# Antibody design against protocadherin alpha-7

The target is a cadherin domain of human protocadherin alpha-7: DRTLYTVKLPENVSIGTLVIHPNASDLDEGLNGDIIYSFSSDVSPDIKSKFHMDPLSGAITVIGHMDFEESRAHKIPVEAVDKGFPPLAGHCTVLVEVVDVNDNAPQL

The starting antibody Fv, with heavy (HC) and light (LC) chains each numbered sequentially: VH: EVKLHQSGAELVNPGASVKISCKAPGYSISYSWMEWVKQRPGHGLEWIGEIIPRLGYTNYNEKFKDKATFTADTSSNTAYMQLSSLTSDDSAVYYCAKNTFRYWGQGTTVTVSS VL: DIELTQSPSSMYASLGERVTITCKASQDVNNRVNWFQQKPGKSPKTLIYHADKLADGVPSRFSGSGSGQDYSLIISSLEFEDMGIYYCLQWNNSPPTFGGGTKLELK

Folding the sequences together gives this model.
Amino acid sequence: DRTLYTVKLPENVSIGTLVIHPNASDLDEGLNGDIIYSFSSDVSPDIKSKFHMDPLSGAITVIGHMDFEESRAHKIPVEAVDKGFPPLAGHCTVLVEVVDVNDNAPQL
Amino acid sequence: EVKLHQSGAELVNPGASVKISCKAPGYSISYSWMEWVKQRPGHGLEWIGEIIPRLGYTNYNEKFKDKATFTADTSSNTAYMQLSSLTSDDSAVYYCAKNTFRYWGQGTTVTVSS
Amino acid sequence: DIELTQSPSSMYASLGERVTITCKASQDVNNRVNWFQQKPGKSPKTLIYHADKLADGVPSRFSGSGSGQDYSLIISSLEFEDMGIYYCLQWNNSPPTFGGGTKLELK
């Protein structure tokens, strides 16, 4: 009952790189009006140390270094809230797959 | 009917801090836009800012960003506003409101002694 | 900041009279306007939200209308308990802002 998105990032990805830009239509609830985005309150400190979510745009960006040996995937639950009557909350999940640079780097 | 219950009146010294509570019995504040408003005689109403407790999102009026701090405790269904470094200009009635000003608290009078 | 100008700033009206209070915004606020009443020494009570929606428990003699920059609160037949100060507020743009109020007194 939640929309799932999968994004692949190389472990050498630069800080500041856009991971994904989820929008209101990607959520499990129909939202309208002004929307505030956030990681779910239960997200691990690991997620918070590696990713940032802009509350106004919903953009998720990299703020910490990826390490394939440490973790191959990061599951990022997302919440959003509108100014509806009453306010409605929506949810989605972003799965970030960390790709090993030495094994998967393009040979071009 | 949603009823917001605020903490009682405060008489405080200049330079002190005060923390005002706003409780919504029977109605969750987790995904609510909890608003704070200042009212002084002759100065009308001023928006101080807002919090969405579950998301931890806060948005402060620039005028009040160094004066007010919002917190919330979703387990007790209570929002809080702390006012710091109080001066006589901070003497006012303070209201909380819920769900984009749909519901209002009864107000908390803060009097800063001169 | 969006400026809200209420008119009139004060007025006298008789029981049973139709009362109209206006609120003009300095720019389009997309119907994101609420109206509330405040009686002396009392907390605000929301009457109308989102321009034209009647709040729970509010008598049907109250209504709201408008769009864009121009909004109105209408009391179809004034009653004794309607005395007080009426405010508009907009929540389209941050910061939300308030009108200066309209004091309604019984003639």

All structures and binding effects here are computed predictions, not measurements.

## 1. What do HC L55F and R102M do?

HC Leu55, in CDR-H2, rests on the target's strand residues Ile36, Ser38 and Val81, while HC Arg102, in CDR-H3, meets target Phe85. Predicted affinity increases, and this becomes the working design.

HC Phe55 keeps leucine's contacts and adds target Tyr37, Glu79 and Ala80, while HC Met102 stays on Phe85. The broad ring probably covers the strands better, though either change could contribute.

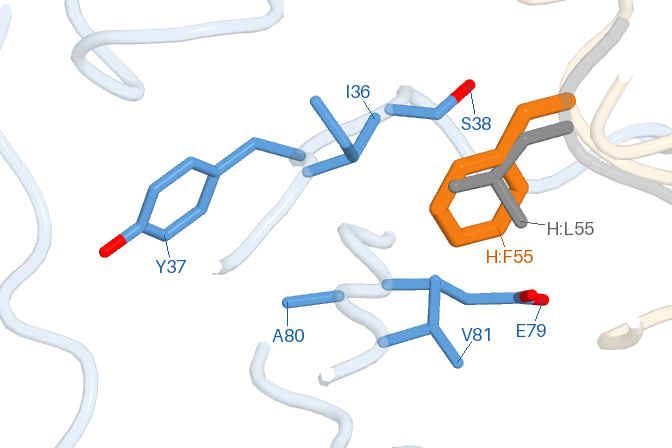
HC L55F beside target Ile36, Tyr37, Ser38, Glu79, Ala80 and Val81, with the old side chain gray, the new orange and the target blue. Dashes in these pictures mark polar contacts in a single prediction; the text follows the consensus of the predictions, so the two can differ.

## 2. How do HC R54N, Y57L and N99I fare with LC W91Q?

HC Arg54 forms a salt bridge with target Glu79 and a hydrogen bond with Ser41. HC Tyr57 touches target Ile36 and Pro55, HC Asn99 meets Pro87, and LC Trp91 lies against Lys83 and Phe85.

Predicted affinity falls sharply, and no reliable binding arrangement emerges. Removing a positive charge and two aromatic rings together may cost too much.

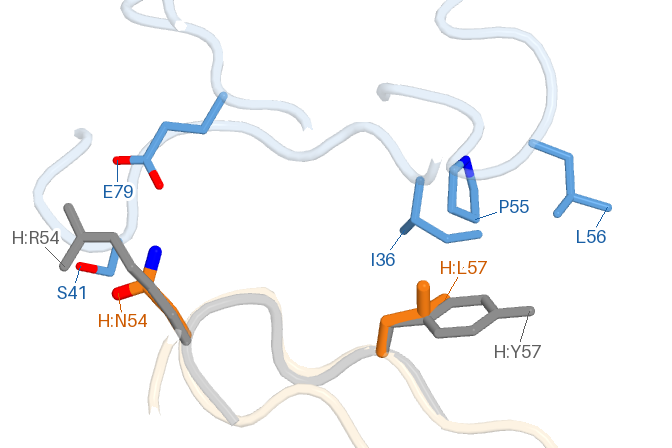
HC Y57L and R54N, overlaid on the earlier pose, near target Ile36, Ser41, Pro55 and Glu79.

## 3. What about HC Y31S and LC H50Q?

HC Tyr31, in CDR-H1, hydrogen-bonds to target Glu79 and His91 and leans on Ala89. LC His50 only grazes target Phe85. The pair is predicted to be very damaging.

HC Ser31 merely brushes target Val81, and LC Gln50 makes only glancing contacts. New salt bridges to target Lys83 do not compensate. Serine keeps a hydroxyl but probably lacks the reach to use it.

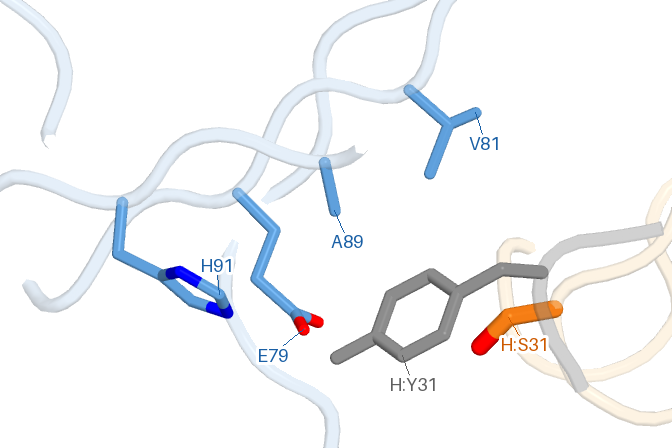
HC Y31S with target Glu79, Val81, Ala89 and His91.

## 4. What follows from HC T100G and LC R32Y?

HC Thr100 sits against target Phe85, and LC Arg32, in CDR-L1, pairs with the target's loop residue Asp34. The changes are predicted to destabilize the complex greatly, leaving its geometry uncertain.

Tyrosine cannot form the salt bridge, and glycine offers no side chain for packing; either loss could matter.

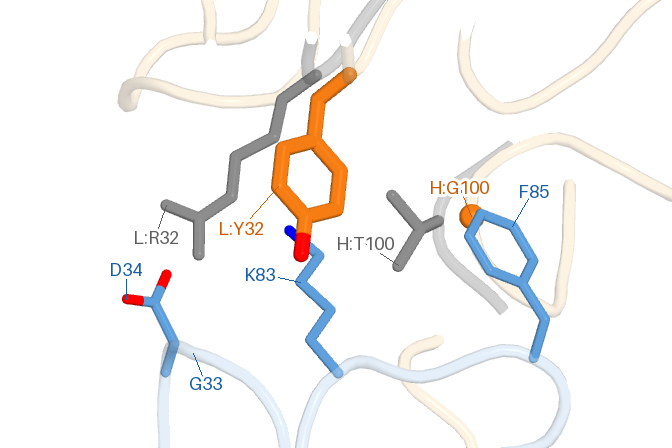
LC R32Y and HC T100G near target Asp34, Lys83 and Phe85.

## 5. What happens with HC Y31P and I52T plus LC R32K and Y49P?

HC Tyr31 bonds to target Glu79 and His91, and HC Ile52 touches Ile36 and Val81. LC Arg32 pairs with target Asp34, and LC Tyr49, in the framework, meets Phe85.

Predicted affinity drops steeply, with no dependable model of the complex. The prolines remove aromatic surface and may distort the backbone, while threonine brings polarity to a hydrophobic patch.

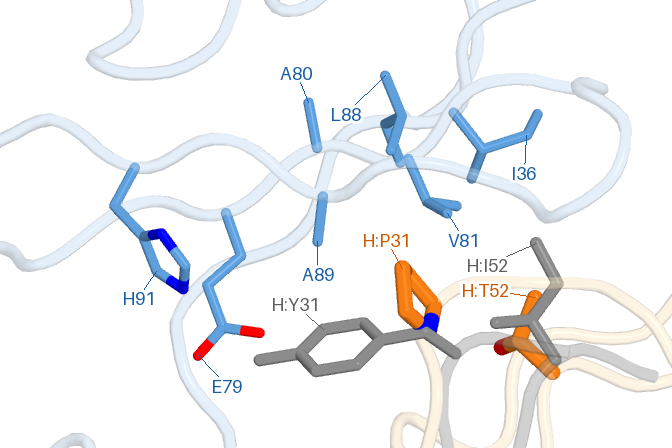
HC Y31P and I52T, overlaid on the earlier pose, near target Ile36, Glu79, Val81 and His91.

## 6. Where do HC Y31S, R54F, F55L and Y57S lead?

HC Tyr31, Arg54 and Phe55 all converge on target Glu79, while HC Tyr57 covers Ile36 and Pro55. The set is predicted to be severely damaging.

The antibody cannot be placed with confidence. Plausibly, Glu79 loses its polar partners just as the neighboring surface loses aromatic cover.

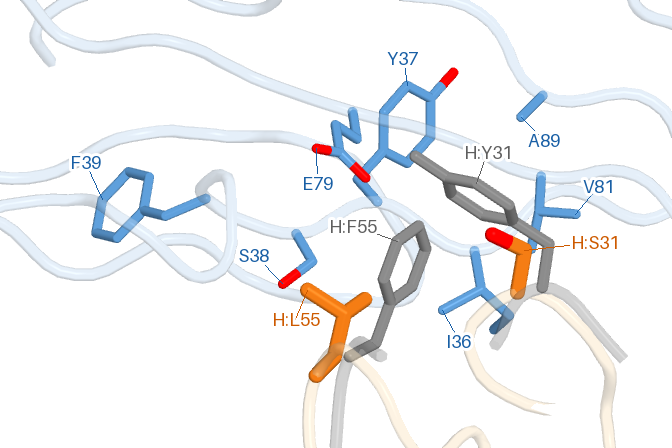
HC F55L and Y31S, overlaid on the earlier pose, near target Ile36, Ser38, Glu79 and Val81.

## 7. How does the complex respond to HC Y31W, W33I, F55Y and T100Q?

HC Trp33 contacts target Ile36, Asp82, Lys83 and Pro87, and hydrogen-bonds to the Asp82 backbone. HC Tyr31 bonds to target Glu79 and His91, HC Phe55 spans the strands, and HC Thr100 touches Phe85.

Predicted affinity decreases greatly, and the binding mode is unresolved. HC positions 31 and 55 stay aromatic, but isoleucine cannot supply tryptophan's hydrogen bond, one possible cause among several.

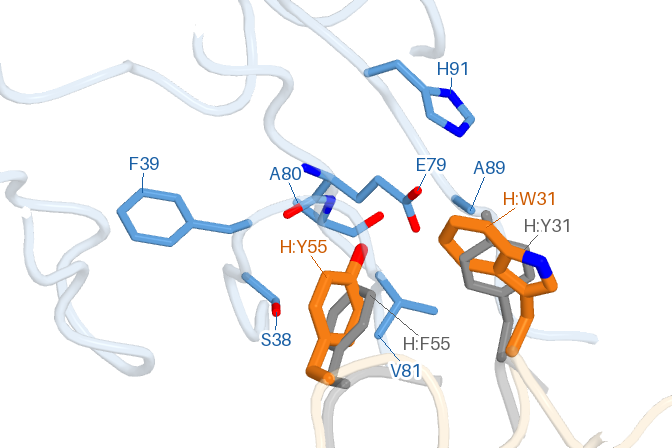
HC F55Y and Y31W, overlaid on the earlier pose, near target Ser38, Glu79, Val81 and His91.

## 8. What comes of HC W33F and I52L with LC K53Q and N92S?

HC Trp33 lies along the target's Asp82 loop, and HC Ile52 meets Ile36 and Val81. LC Lys53 and Asn92 have no lasting target contact. Predicted affinity falls, though less steeply.

HC Leu52 keeps isoleucine's partners, and the new LC residues still make no stable contact. HC Phe33 retains target Ile36 and Lys83 but loses Asp82 and Pro87. Its smaller ring lacks the indole NH, a likely reason for the decline.

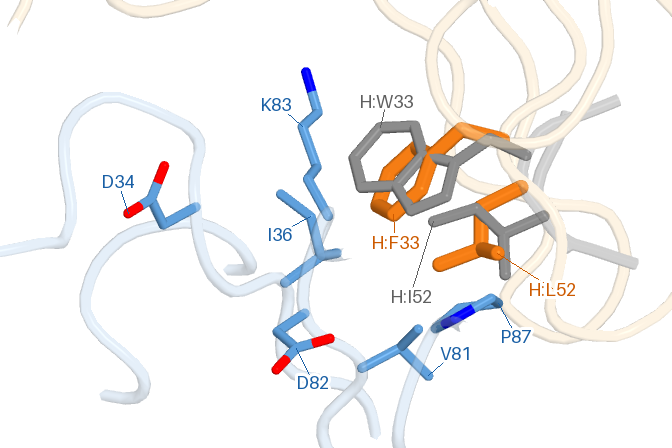
HC W33F and I52L with target Ile36, Val81, Asp82, Lys83 and Pro87.

## 9. What is the effect of HC Y57W, F101Y and M102E with LC R32K?

HC Tyr57 touches target Ile36 and Pro55, HC Met102 meets Phe85, and HC Phe101 has no regular partner. LC Arg32 pairs with target Asp34. The changes are predicted to be tolerated, with no clear gain, so the working design stays.

Each replacement keeps its predecessor's contacts, and HC Glu35 and Glu50 gain salt bridges to target Lys83. Lysine apparently supplies the charge that target Asp34 favors.

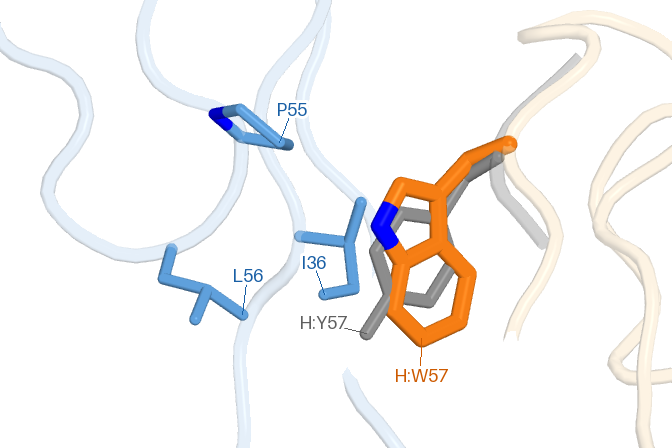
HC Y57W with target Ile36, Pro55 and Leu56.

## 10. And HC S32A and Y57W with LC R32K and Y49L?

HC Ser32 makes no persistent target contact, while LC Tyr49 touches target Phe85. HC Tyr57 still covers target Ile36 and Pro55, and LC Arg32 pairs with Asp34. The combination is predicted to be advantageous, and all four changes enter the working design.

Those contacts survive, while HC Trp33 gains target Val81 and LC His50 settles against Phe85. Since HC Y57W and LC R32K also featured in the neutral step 9, HC Ala32 or LC Leu49 may be helping neighbors fit, though neither is tested alone.

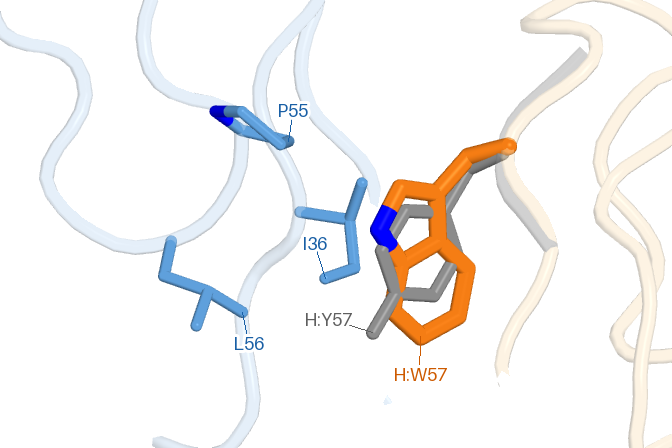
HC Y57W beside target Ile36, Pro55 and Leu56.

## 11. What do HC F55L and LC L49F bring?

HC Phe55 spreads across the target's Ile36 and Val81 strands, and LC Leu49 touches Phe85. The pair is predicted to destabilize the complex.

HC Leu55 loses target Tyr37 and Ala80. LC Phe49 still meets Phe85, but the contacts just gained by HC Trp33 and LC His50 disappear. This fits a preference for the ring at HC 55 and the smaller residue at LC 49, without separating the two.

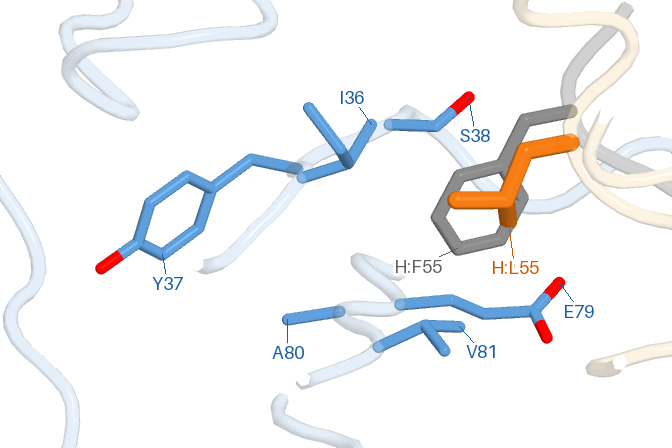
HC F55L with target Ile36, Tyr37, Ser38, Glu79, Ala80 and Val81.

## 12. How do HC E50K and LC N34T play out?

HC Glu50, in CDR-H2, forms a salt bridge with target Lys83 in the working design, while LC Asn34 skims Phe85. Predicted affinity falls dramatically, and no trustworthy arrangement is found.

The charge reversal would put lysine opposite lysine, making repulsion a likely explanation.

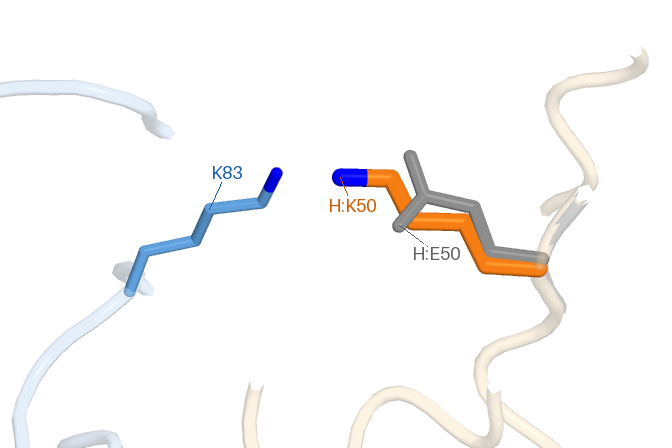
HC E50K, overlaid on the earlier pose, near target Lys83.

## 13. What results from HC Y31L, I52V, R54S and F55L?

HC Tyr31 and Arg54 make polar bonds to target Glu79, while HC Ile52 and Phe55 cover Ile36 and Val81. These smaller replacements are predicted to be highly damaging.

HC Leu31 touches only target Val81, HC Val52 scarcely reaches it, and HC Ser54 has no stable partner. HC Leu55 keeps only Ile36, Ser38 and Val81. All four positions are now out of contact with Glu79, which probably explains much of the loss.

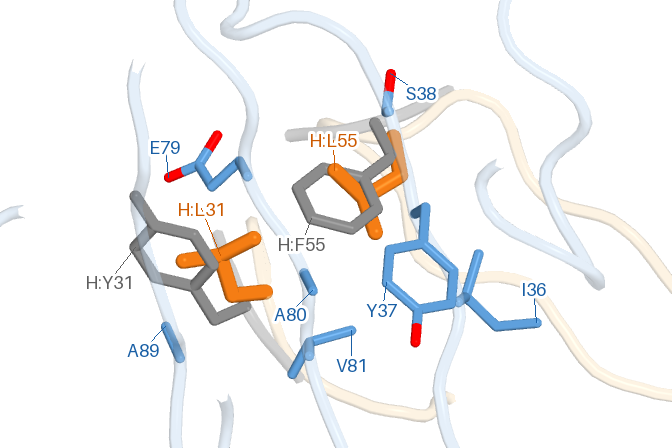
HC F55L and Y31L with target Ile36, Ser38, Glu79, Val81 and Ala89.

## 14. What about HC I52V and R54E?

HC Ile52 rests on target Ile36 and Val81, and HC Arg54 bonds to Ser41 and Glu79. Predicted affinity decreases sharply, with no credible docking arrangement.

Glutamate would face the like charge of target Glu79, and the shorter valine may also weaken hydrophobic packing.

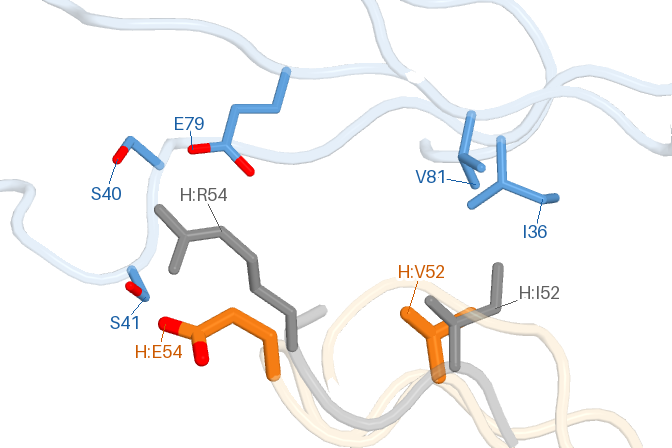
HC R54E and I52V, overlaid on the earlier pose, near target Ile36, Ser41, Glu79 and Val81.

## 15. How does HC Y31S fare alongside LC L49I?

HC Tyr31 hydrogen-bonds to target Glu79 and lies against Ala89, while LC Leu49 meets Phe85. The changes are predicted to destabilize the complex strongly.

LC Ile49 keeps its contact, but HC Ser31 again just brushes target Val81, and HC Trp33 and Ile52 lose some packing. The resemblance to step 3, with a different accompanying change, points toward the missing tyrosine.

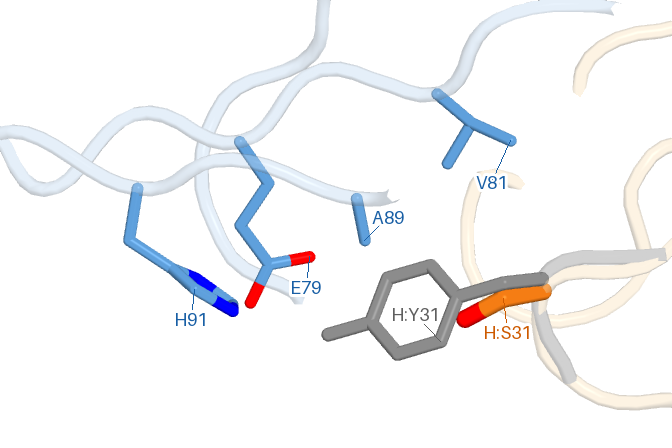
HC Y31S beside target Glu79, Val81, Ala89 and His91.

## 16. What do HC Y31G, E50L and F55E do with LC N34D?

HC Tyr31 bonds to target Glu79, HC Glu50 pairs with Lys83, HC Phe55 covers the strands, and LC Asn34 grazes Phe85. Predicted affinity plunges, and the antibody's placement is uncertain.

The set removes a hydrogen bond and a salt bridge, and would put an acid near both hydrophobic residues and target Glu79. Any of these could be costly.

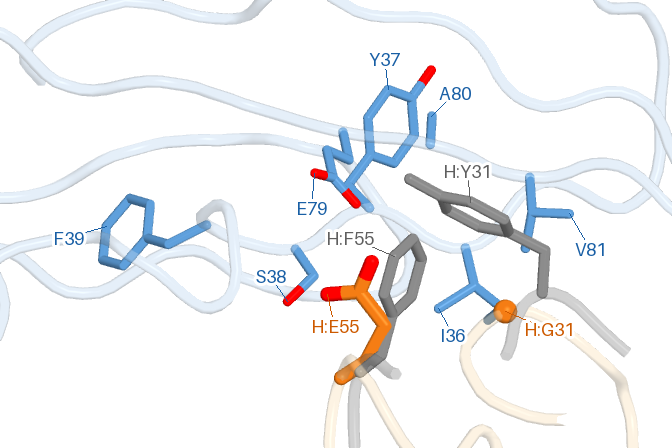
HC F55E and Y31G, overlaid on the earlier pose, near target Ile36, Ser38, Glu79 and Val81.

## 17. What happens with HC E50Q and I52F?

HC Glu50 pairs with target Lys83, and HC Ile52 sits against Ile36 and Val81. The pair is predicted to be very damaging, and yields no convincing model of the complex.

Glutamine preserves the shape but removes the charge, while phenylalanine may crowd its neighbors.

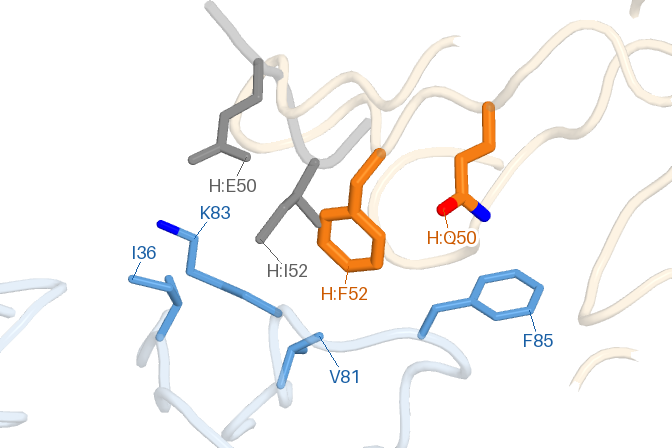
HC I52F and E50Q near target Ile36, Val81, Lys83 and Phe85.

## What the predictions favor

The best design comes from step 10 and carries HC S32A, L55F, Y57W and R102M with LC R32K and Y49L. Its predicted affinity is far above the starting design's, and its interface is modelled with confidence.

Its sequence is: VH: EVKLHQSGAELVNPGASVKISCKAPGYSISYAWMEWVKQRPGHGLEWIGEIIPRFGWTNYNEKFKDKATFTADTSSNTAYMQLSSLTSDDSAVYYCAKNTFMYWGQGTTVTVSS VL: DIELTQSPSSMYASLGERVTITCKASQDVNNKVNWFQQKPGKSPKTLILHADKLADGVPSRFSGSGSGQDYSLIISSLEFEDMGIYYCLQWNNSPPTFGGGTKLELK

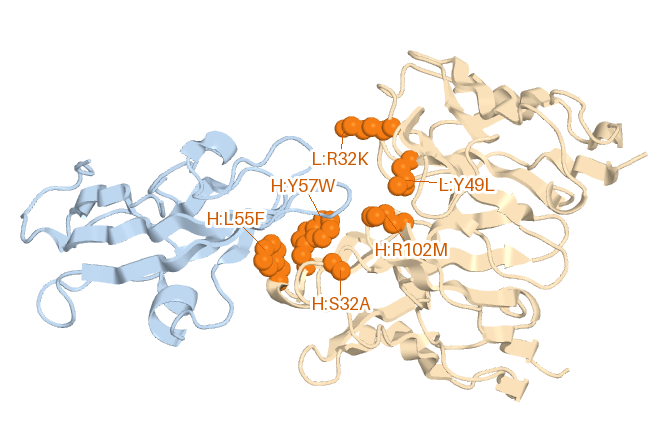
The final complex, with the target pale blue, the antibody pale orange and side chains that differ from the start as orange spheres.

Because changes came in groups, individual preferences are inferences. On the target's strands, the predictions favor hydrophobic cover for Ile36 and Val81: phenylalanine at HC 55, isoleucine at HC 52 and a large aromatic at HC 57. Tryptophan at HC 33 extends that cover and hydrogen-bonds to the target's Asp82 backbone.

The target's charged residues call for complementary partners. Glu79 favors tyrosine at HC 31 and arginine at HC 54, Lys83 favors glutamate at HC 50, and Asp34 accepts lysine or arginine at LC 32. Target Phe85 suits a cradle that includes LC Leu49, His50 and Trp91 and HC Thr100, while HC 102 appears more permissive.

The predictions argue against replacing HC Tyr31, shrinking HC Trp33 or Phe55, and removing or reversing the charges that face target Glu79, Lys83 and Asp34.